# Antibody Fv design against a clostridial DUF86 domain-containing protein

Target: MGPAGTCNYSPRLVQLCPGHFYRLGRVIVTASRIDLVRLTAKISDIEECLGILRGYAGYVDEQFLENAEAVRSARYTFIVLVEAAVNIAMHLCARLLRQAPATYAESFEMLAEHGFLPAELARRLAQMVGFRNLLVHGYEKIDDRRMLKVTREDLGDLELYLAAIREVLAREKGNHGQRR

Starting Fv, with heavy (HC) and light (LC) chains each numbered sequentially: VH: DVQLQESGPSLVKPSQTLSLTCSVTGDSGSRLAWSWIRKFPGNRLEYMGYVNILESTYYNPSLKSRISITRDTSKNQYYLDLNSVTTEDTATYYCANLVRDYWGQGTLVTVSA VL: DIVLTQSPATLSVTPGNSVSLSCRASQSVGSAIHWYQQKSHESPRLLIKYANERLSGIPSRFRGRGRGTRFRLSINSVETEDFGMYFCQQSNQFLATFGGGTKLEIK

This is the structural model for those sequences.
Amino acid sequence: MGPAGTCNYSPRLVQLCPGHFYRLGRVIVTASRIDLVRLTAKISDIEECLGILRGYAGYVDEQFLENAEAVRSARYTFIVLVEAAVNIAMHLCARLLRQAPATYAESFEMLAEHGFLPAELARRLAQMVGFRNLLVHGYEKIDDRRMLKVTREDLGDLELYLAAIREVLAREKGNHGQRR
Amino acid sequence: DVQLQESGPSLVKPSQTLSLTCSVTGDSGSRLAWSWIRKFPGNRLEYMGYVNILESTYYNPSLKSRISITRDTSKNQYYLDLNSVTTEDTATYYCANLVRDYWGQGTLVTVSA
Amino acid sequence: DIVLTQSPATLSVTPGNSVSLSCRASQSVGSAIHWYQQKSHESPRLLIKYANERLSGIPSRFRGRGRGTRFRLSINSVETEDFGMYFCQQSNQFLATFGGGTKLEIK
């Protein structure tokens, strides 16, 4: 089997090689450019992480700051959350945009350039990458108040991000499932 | 290396559809989202909407009933249709990408009987 | 819609003097305010992005500041090439909106 398989062409069709499509009025049948199963799994990972972090947002300050297990769980969960968000962004850049961002943060700006995110949301998501990098490097003292503040104030940006990604998935499912 | 050129009629009669084309050259522009923005006499700028590579659109709510933005990615062309125009739609029309700061030269469209 | 109010509408200045242009947002936009210059018969040109990030090639006499709802563009020692229209624009939402502009003109 060659790459992308056999190219099927009909005089009534426009193009059938990778991203195959067939005529049927205005609907084009194409193989999905994105891995819908992978992206759905990453969305679920983000949702689980958000649920955990929202639980910590409800702690009183001392309840969180004096609980080493809660602090470590919140830090780890935030790292997983941001990595899942980046994984989605990088996948879209590669598969829809044919671009390879140089950094995790640039993946979000690239999505904004291409009309998937508002520019300010992309900038705030890129700032979350910066905080994730601080957590990953394991500095002797990380500002636990900042971790708590993030759980209380910044998770809404991930909800907006998921809404934007769900619109992409819905569009790709419609395109993939039509004109068959 | 991206260049943008707006084209279309410079005069449109009231109640007709204003139709403009943005032609984009340069390899890096073919997957970008492209917006339409207009400048009225008196220098007020209005964002009209965009279309992205998935053909998803966003329209300014003030124009939603009258506007259509579409693309032909194979030609690297992007189209604005504004229905039922009035003299208040007289403006210079630009295609643009605000994040990359790409702007066309603009084309003046006058709506007049 | 996020409304951007620019003041003053017109600013007359003698070259060599400094000016400050105001942009106020009807709700917080964080740092997502961008400043454009537009001269007669030209397309807008981005000067400052995200309140204070000057683009490459923009003279250092242009400085932006602000956060939330209040923003300013300062031009130190205005030069004759600086006369024209100045617009702020917000990118906090998909619906970009622009201020009404400040015309910078020779006194």

All structures and binding outcomes here are computed rather than measured.

## Step 1: HC R31V/LC N92L

HC R31 hydrogen-bonds to the backbone of target L96 and lies against L97 and the like-charged R98. LC N92 grazes target E120 and R124. This variant's engagement likely fades sharply, so the starting design remains the incumbent, the best so far. No reliable pose emerges. Valine cannot make arginine's side-chain hydrogen bond, though either edit could be responsible.

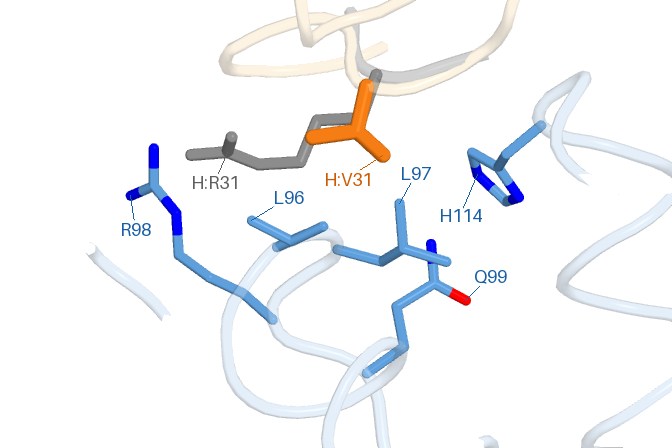
HC R31V near target L96, L97 and R98, with the old side chain gray, the new one orange and target residues blue. In every panel, a dashed line is a polar contact in that particular model; some don't hold up in repeat predictions, and the text doesn't count them.

## Step 2: HC N52S/HC R100G

HC N52 hydrogen-bonds to the backbone of target G115, and HC R100 forms a salt bridge with target E113. Under this variant, interaction is predicted to be strongly disfavoured. The Fv cannot be placed with confidence, perhaps because glycine forfeits the charge pair and serine has less reach than asparagine.

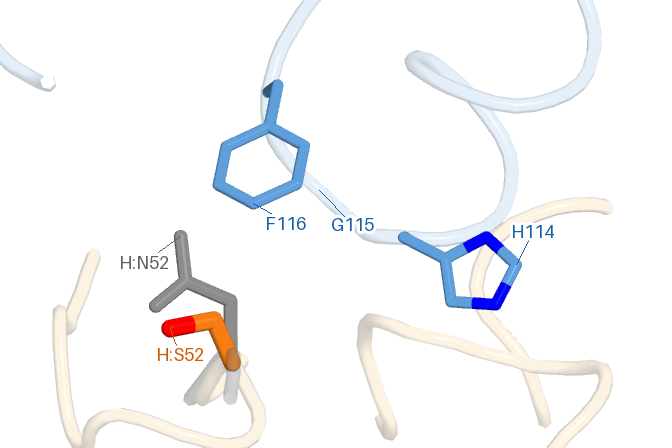
HC N52S laid onto the earlier pose, beside target H114, G115 and F116.

## Step 3: HC L54N/HC R100F/LC F94M

HC L54 nestles among target L96, F116, V168 and R171. HC R100 pairs with target E113, and LC F94 covers target L117 and P118. The modelled bond is far weaker than the incumbent's. The pose is unresolved, but a polar amide in a largely hydrophobic site, a lost charge and a lost ring are all plausible costs.

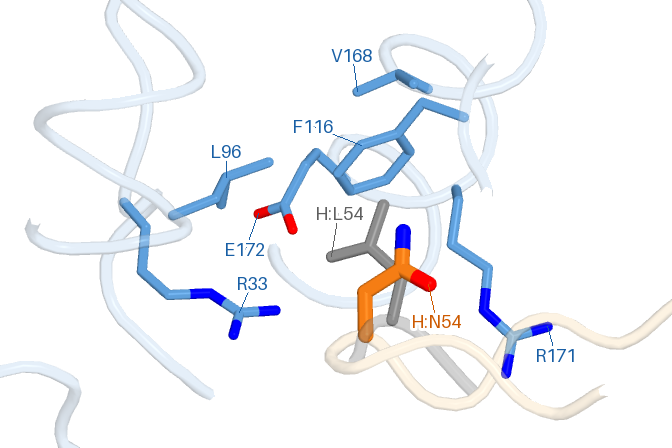
HC L54N laid onto the earlier pose, among target L96, F116, V168 and R171.

## Step 4: LC Q93G/LC F94W

LC Q93 only brushes target P118, while LC F94 rests on L117 and P118. Per the model, the pair probably boosts affinity, and it becomes the incumbent. LC W94 extends the contact to target G115 and F116, and LC G93 stays peripheral. HC N52 and HC I53 also settle against target F116. Broader coverage of this loop may explain the gain, though neither edit is tested alone.

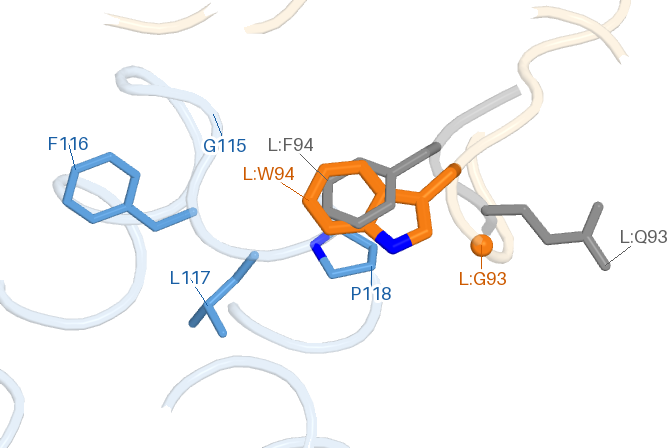
LC Q93G/LC F94W beside target G115, F116, L117 and P118.

## Step 5: HC A33F/LC E53F

HC A33 sits against target H114, and LC E53 forms a salt bridge with target R123. The change decreases the binder's predicted affinity. HC F33 spreads over target E113 to G115, but HC Y50 and HC N52 lose their packing against G115, which suggests crowding. LC F53 finds no lasting partner to replace the salt bridge.

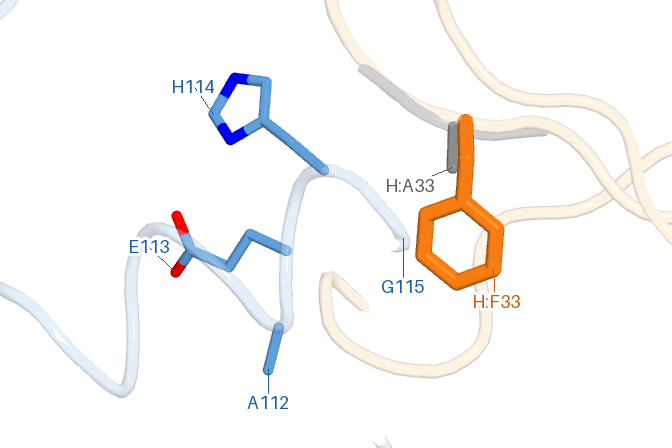
HC A33F beside target E113, H114 and G115.

## Step 6: HC R100G/LC Y50E

HC R100 pairs with target E113. LC Y50 hydrogen-bonds to the backbone of target A119 and leans on R123. Engagement likely falls steeply. The Fv adopts a different pose, with HC G100 grazing target Y139 and LC E50 making no consistent contact. Removing anchors from both chains may release the original arrangement.

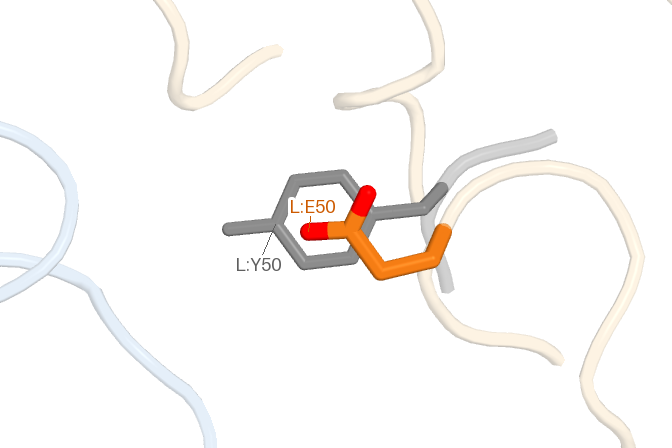
LC Y50E, with the old binder laid onto the new pose and no target residue near enough to draw.

## Step 7: HC R31A/HC L54G/LC E53D

HC R31 lies against target L97 and R98, HC L54 against F116 and R171, and LC E53 pairs with R123. Interaction is expected to be heavily disfavoured. No dependable pose is found. All three side chains shrink, so lost packing and reach are plausible causes, even though aspartate keeps the negative charge.

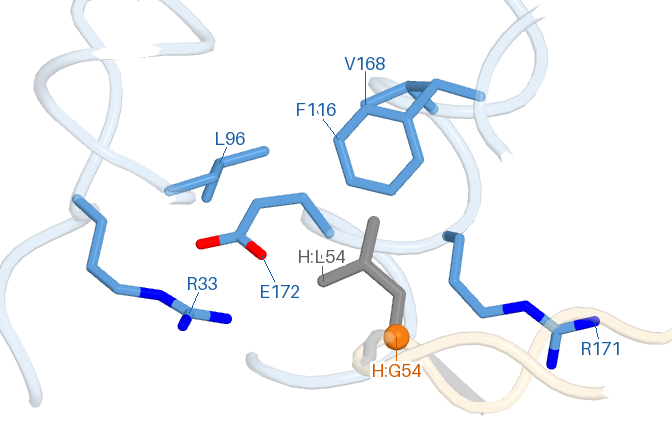
HC L54G laid onto the earlier pose, near target L96, F116, V168 and R171.

## Step 8: HC S56D/LC S91H

HC S56 skims target R171, and LC S91 skims target A119 and E120. The computed bond is much weaker than the incumbent's. Both replacements remain marginal, and HC D56 forms no salt bridge with target R171. HC R31 shifts from target L97 toward Q99 and H114, while HC L32 leaves E113. The interface appears to slip, but the local contacts do not show why.

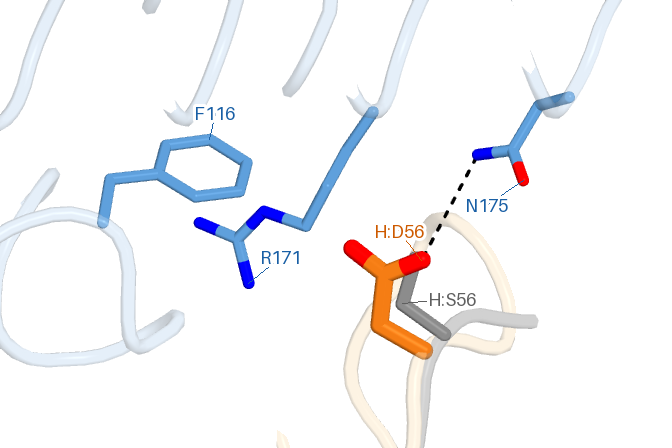
HC S56D near target F116, R171 and N175, with the old binder laid onto the new pose.

## Step 9: HC L32G/HC Y50F

HC L32 presses against target E113 and H114, and the HC Y50 hydroxyl bonds to the backbone of target G115. Per the model, these edits probably lower affinity. HC F50 still touches target G115 but cannot hydrogen-bond. HC G32 offers only a backbone bond to target H114, and HC A33 loses its packing there. The grip on this segment seems to loosen.

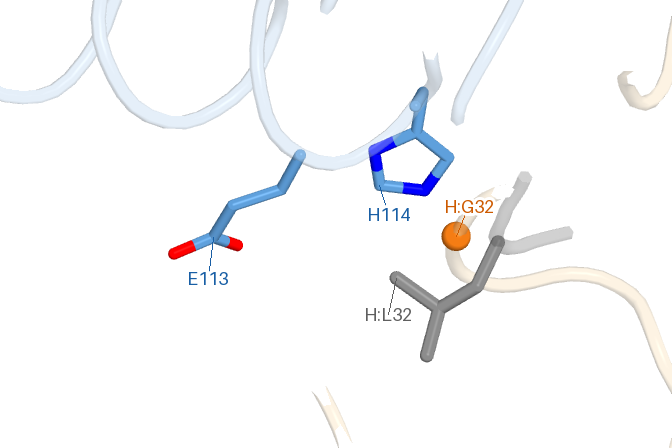
HC L32G beside target E113 and H114.

## Step 10: HC N52G/HC I53V

HC N52 bonds to the backbone of target G115, and both it and HC I53 contact F116. The change greatly decreases predicted affinity. The pose becomes uncertain. Trimming adjacent side chains may leave too little to hold this target loop, and glycine may make CDR-H2 more flexible.

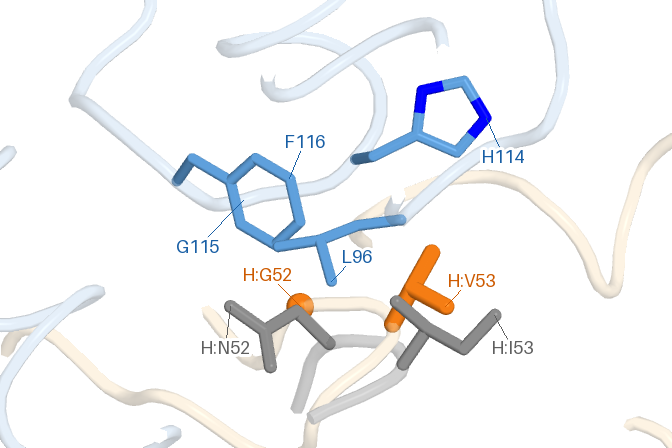
HC N52G/HC I53V beside target H114, G115 and F116.

## Step 11: HC A33K/LC V29K/LC W94V

HC A33 touches target H114, LC V29 has no regular partner, and LC W94 spans target G115 to P118. Engagement likely fades drastically. With no trustworthy pose, the cause is open: valine covers less surface than a ring, and either lysine may be hard to accommodate.

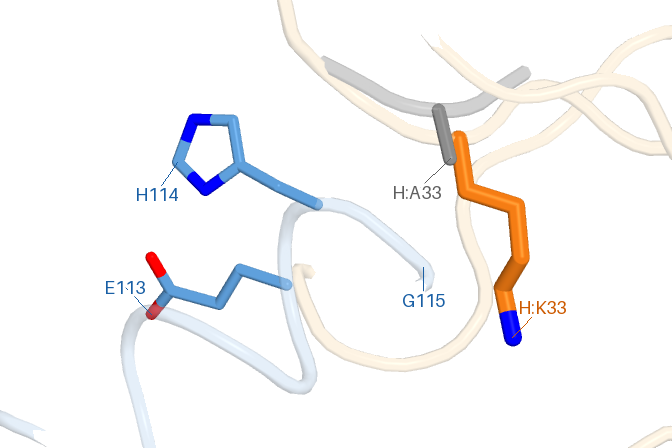
HC A33K near target E113, H114 and G115.

## Step 12: HC L54A/LC E53Q

HC L54 contacts target F116 and R171, and LC E53 pairs with R123. Interaction is modelled as strongly disfavoured. HC A54 retains only target F116, and the neutral LC Q53 loses hold of R123. Contacts from HC L32, HC N97 and HC R100 to target E113 also lapse, suggesting that the two outer anchors help seat the centre.

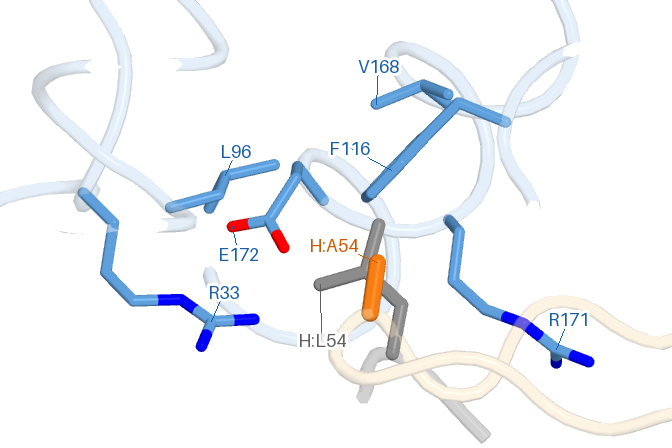
HC L54A near target L96, F116, V168 and R171.

## Step 13: HC R100L/LC Y50W

HC R100 pairs with target E113, while LC Y50 bonds to the A119 backbone and touches R123. The predicted bond is weaker than the incumbent's. LC W50 lies across target A119, E120 and R123 without that hydrogen bond. HC L100 disengages, and HC L32 and HC N97 also lose target E113. Extra aromatic surface apparently cannot repay the polar losses.

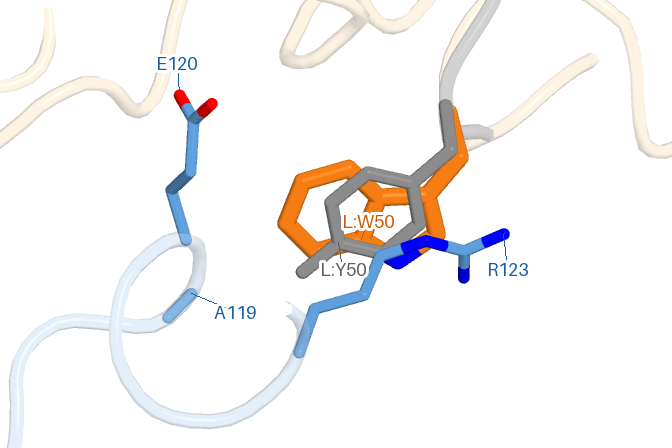
LC Y50W beside target A119, E120 and R123.

## Step 14: HC S56T/LC W94H

HC S56 brushes target R171, and LC W94 covers target G115 to P118. Per the model, the pair probably raises affinity, making it the incumbent. LC H94 keeps target L117 and P118, and HC T56 lightly touches E167 and R171. HC Y58 gains a hydrogen bond to target E167. LC H34 and LC Y50 bond to target E120, the tyrosine giving up its A119 bond. These indirect gains may outweigh the smaller ring.

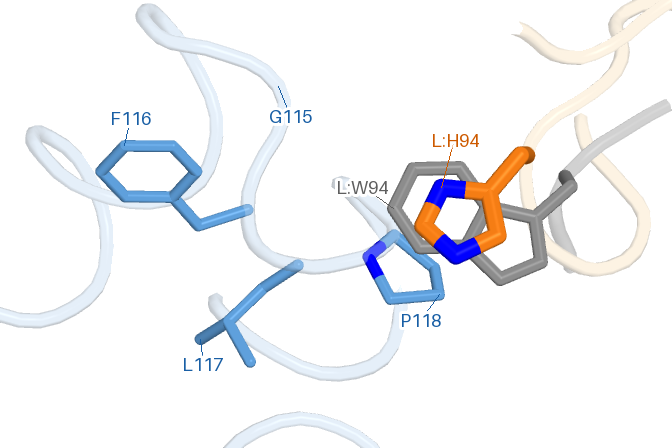
LC W94H beside target G115, F116, L117 and P118.

## Step 15: HC R100K/LC A32G/LC H94F

HC R100 pairs with target E113, LC A32 grazes E120, and LC H94 rests on L117 and P118. The change increases predicted affinity, and this variant takes over as incumbent. HC K100 preserves the salt bridge and LC F94 the ring contacts. LC G32 and LC S31 now hydrogen-bond to target E120, although HC Y58 loses its bond to E167. Removing the alanine methyl may let CDR-L1 approach more closely, but credit remains shared.

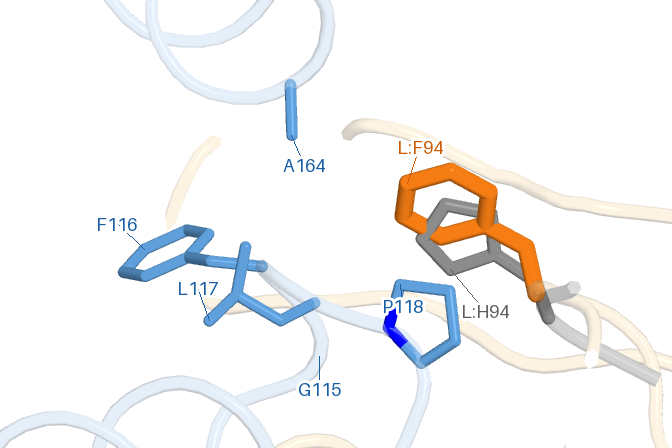
LC H94F beside target F116, L117, P118 and A164.

## Step 16: HC N52Y/LC F94W

HC N52 contacts target F116, and LC F94 covers L117 and P118. Engagement likely fades. HC Y52 adds target H114 and G115, and LC W94 adds F116 and A164. However, HC L54 loses target L96 and its backbone bond to N175, and HC E55 loses its backbone bond to R171. Tryptophan was accommodated in step 4, so the tyrosine, or the combined bulk, may displace CDR-H2.

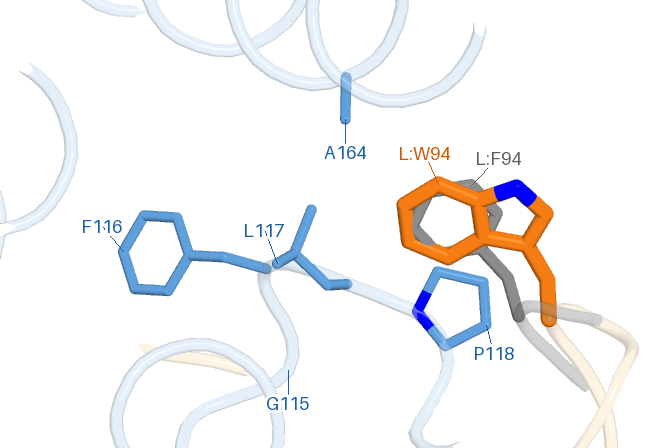
LC F94W beside target F116, L117, P118 and A164.

## Step 17: HC L32T/HC E55S/LC G93N

HC L32 contacts target E113 and H114, the HC E55 backbone bonds to R171, and LC G93 skims P118. Interaction is predicted to be severely disfavoured. HC S55 and LC N93 keep their predecessors' contacts, but HC T32 reaches only target H114. HC R31 loses its bond to target L96, HC N52 leaves F116, and HC L54 leaves V168. The shorter threonine may unseat the heavy chain, though it is not tested alone.

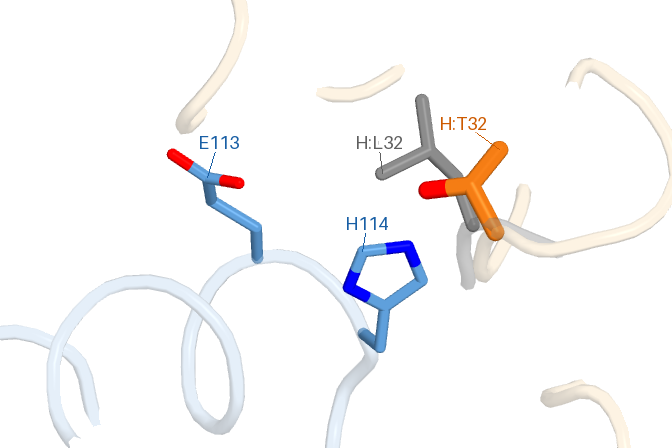
HC L32T beside target E113 and H114.

## The resulting design

The step 15 variant is the best overall, with a confidently modelled interface and predicted binding far better than the start. It carries HC S56T/HC R100K/LC A32G/LC Q93G, with LC position 94 back at phenylalanine.

Final Fv: VH: DVQLQESGPSLVKPSQTLSLTCSVTGDSGSRLAWSWIRKFPGNRLEYMGYVNILETTYYNPSLKSRISITRDTSKNQYYLDLNSVTTEDTATYYCANLVKDYWGQGTLVTVSA VL: DIVLTQSPATLSVTPGNSVSLSCRASQSVGSGIHWYQQKSHESPRLLIKYANERLSGIPSRFRGRGRGTRFRLSINSVETEDFGMYFCQQSNGFLATFGGGTKLEIK

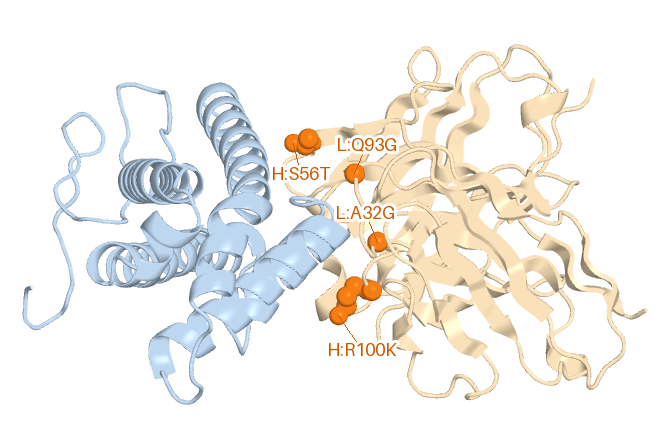
The final complex, with the target pale blue, the binder pale orange and side chains that differ from the start as orange spheres.

## What this target wants

The predictions favour a binder that covers target E113 to R123 and braces against the neighbouring L96, V168 and R171. Because edits always come in combinations, each preference is an inference.

On the heavy chain, they favour lysine or arginine at HC 100 for target E113, and leucine at HC 54 for the patch around F116. HC L32 and a small HC A33 suit target E113 and H114. The HC Y50 hydroxyl and HC N97 amide satisfy the exposed target backbone, HC N52 fits beside F116, and HC R31 reaches L96 despite nearby positive charge.

On the light chain, they favour a ring at LC 94 over target L117 and P118: phenylalanine, tryptophan and histidine each appear in an improved design. LC E53 supplies the charge and reach for target R123, with LC Y50 alongside. Small residues at LC 31, 32 and 91 allow hydrogen bonds around target E120.

The predictions argue against removing either salt bridge, shortening HC L32 or HC L54, and adding bulk at HC 33, HC 52 or LC 91. A larger side chain can touch more of this target while costing its neighbours their contacts.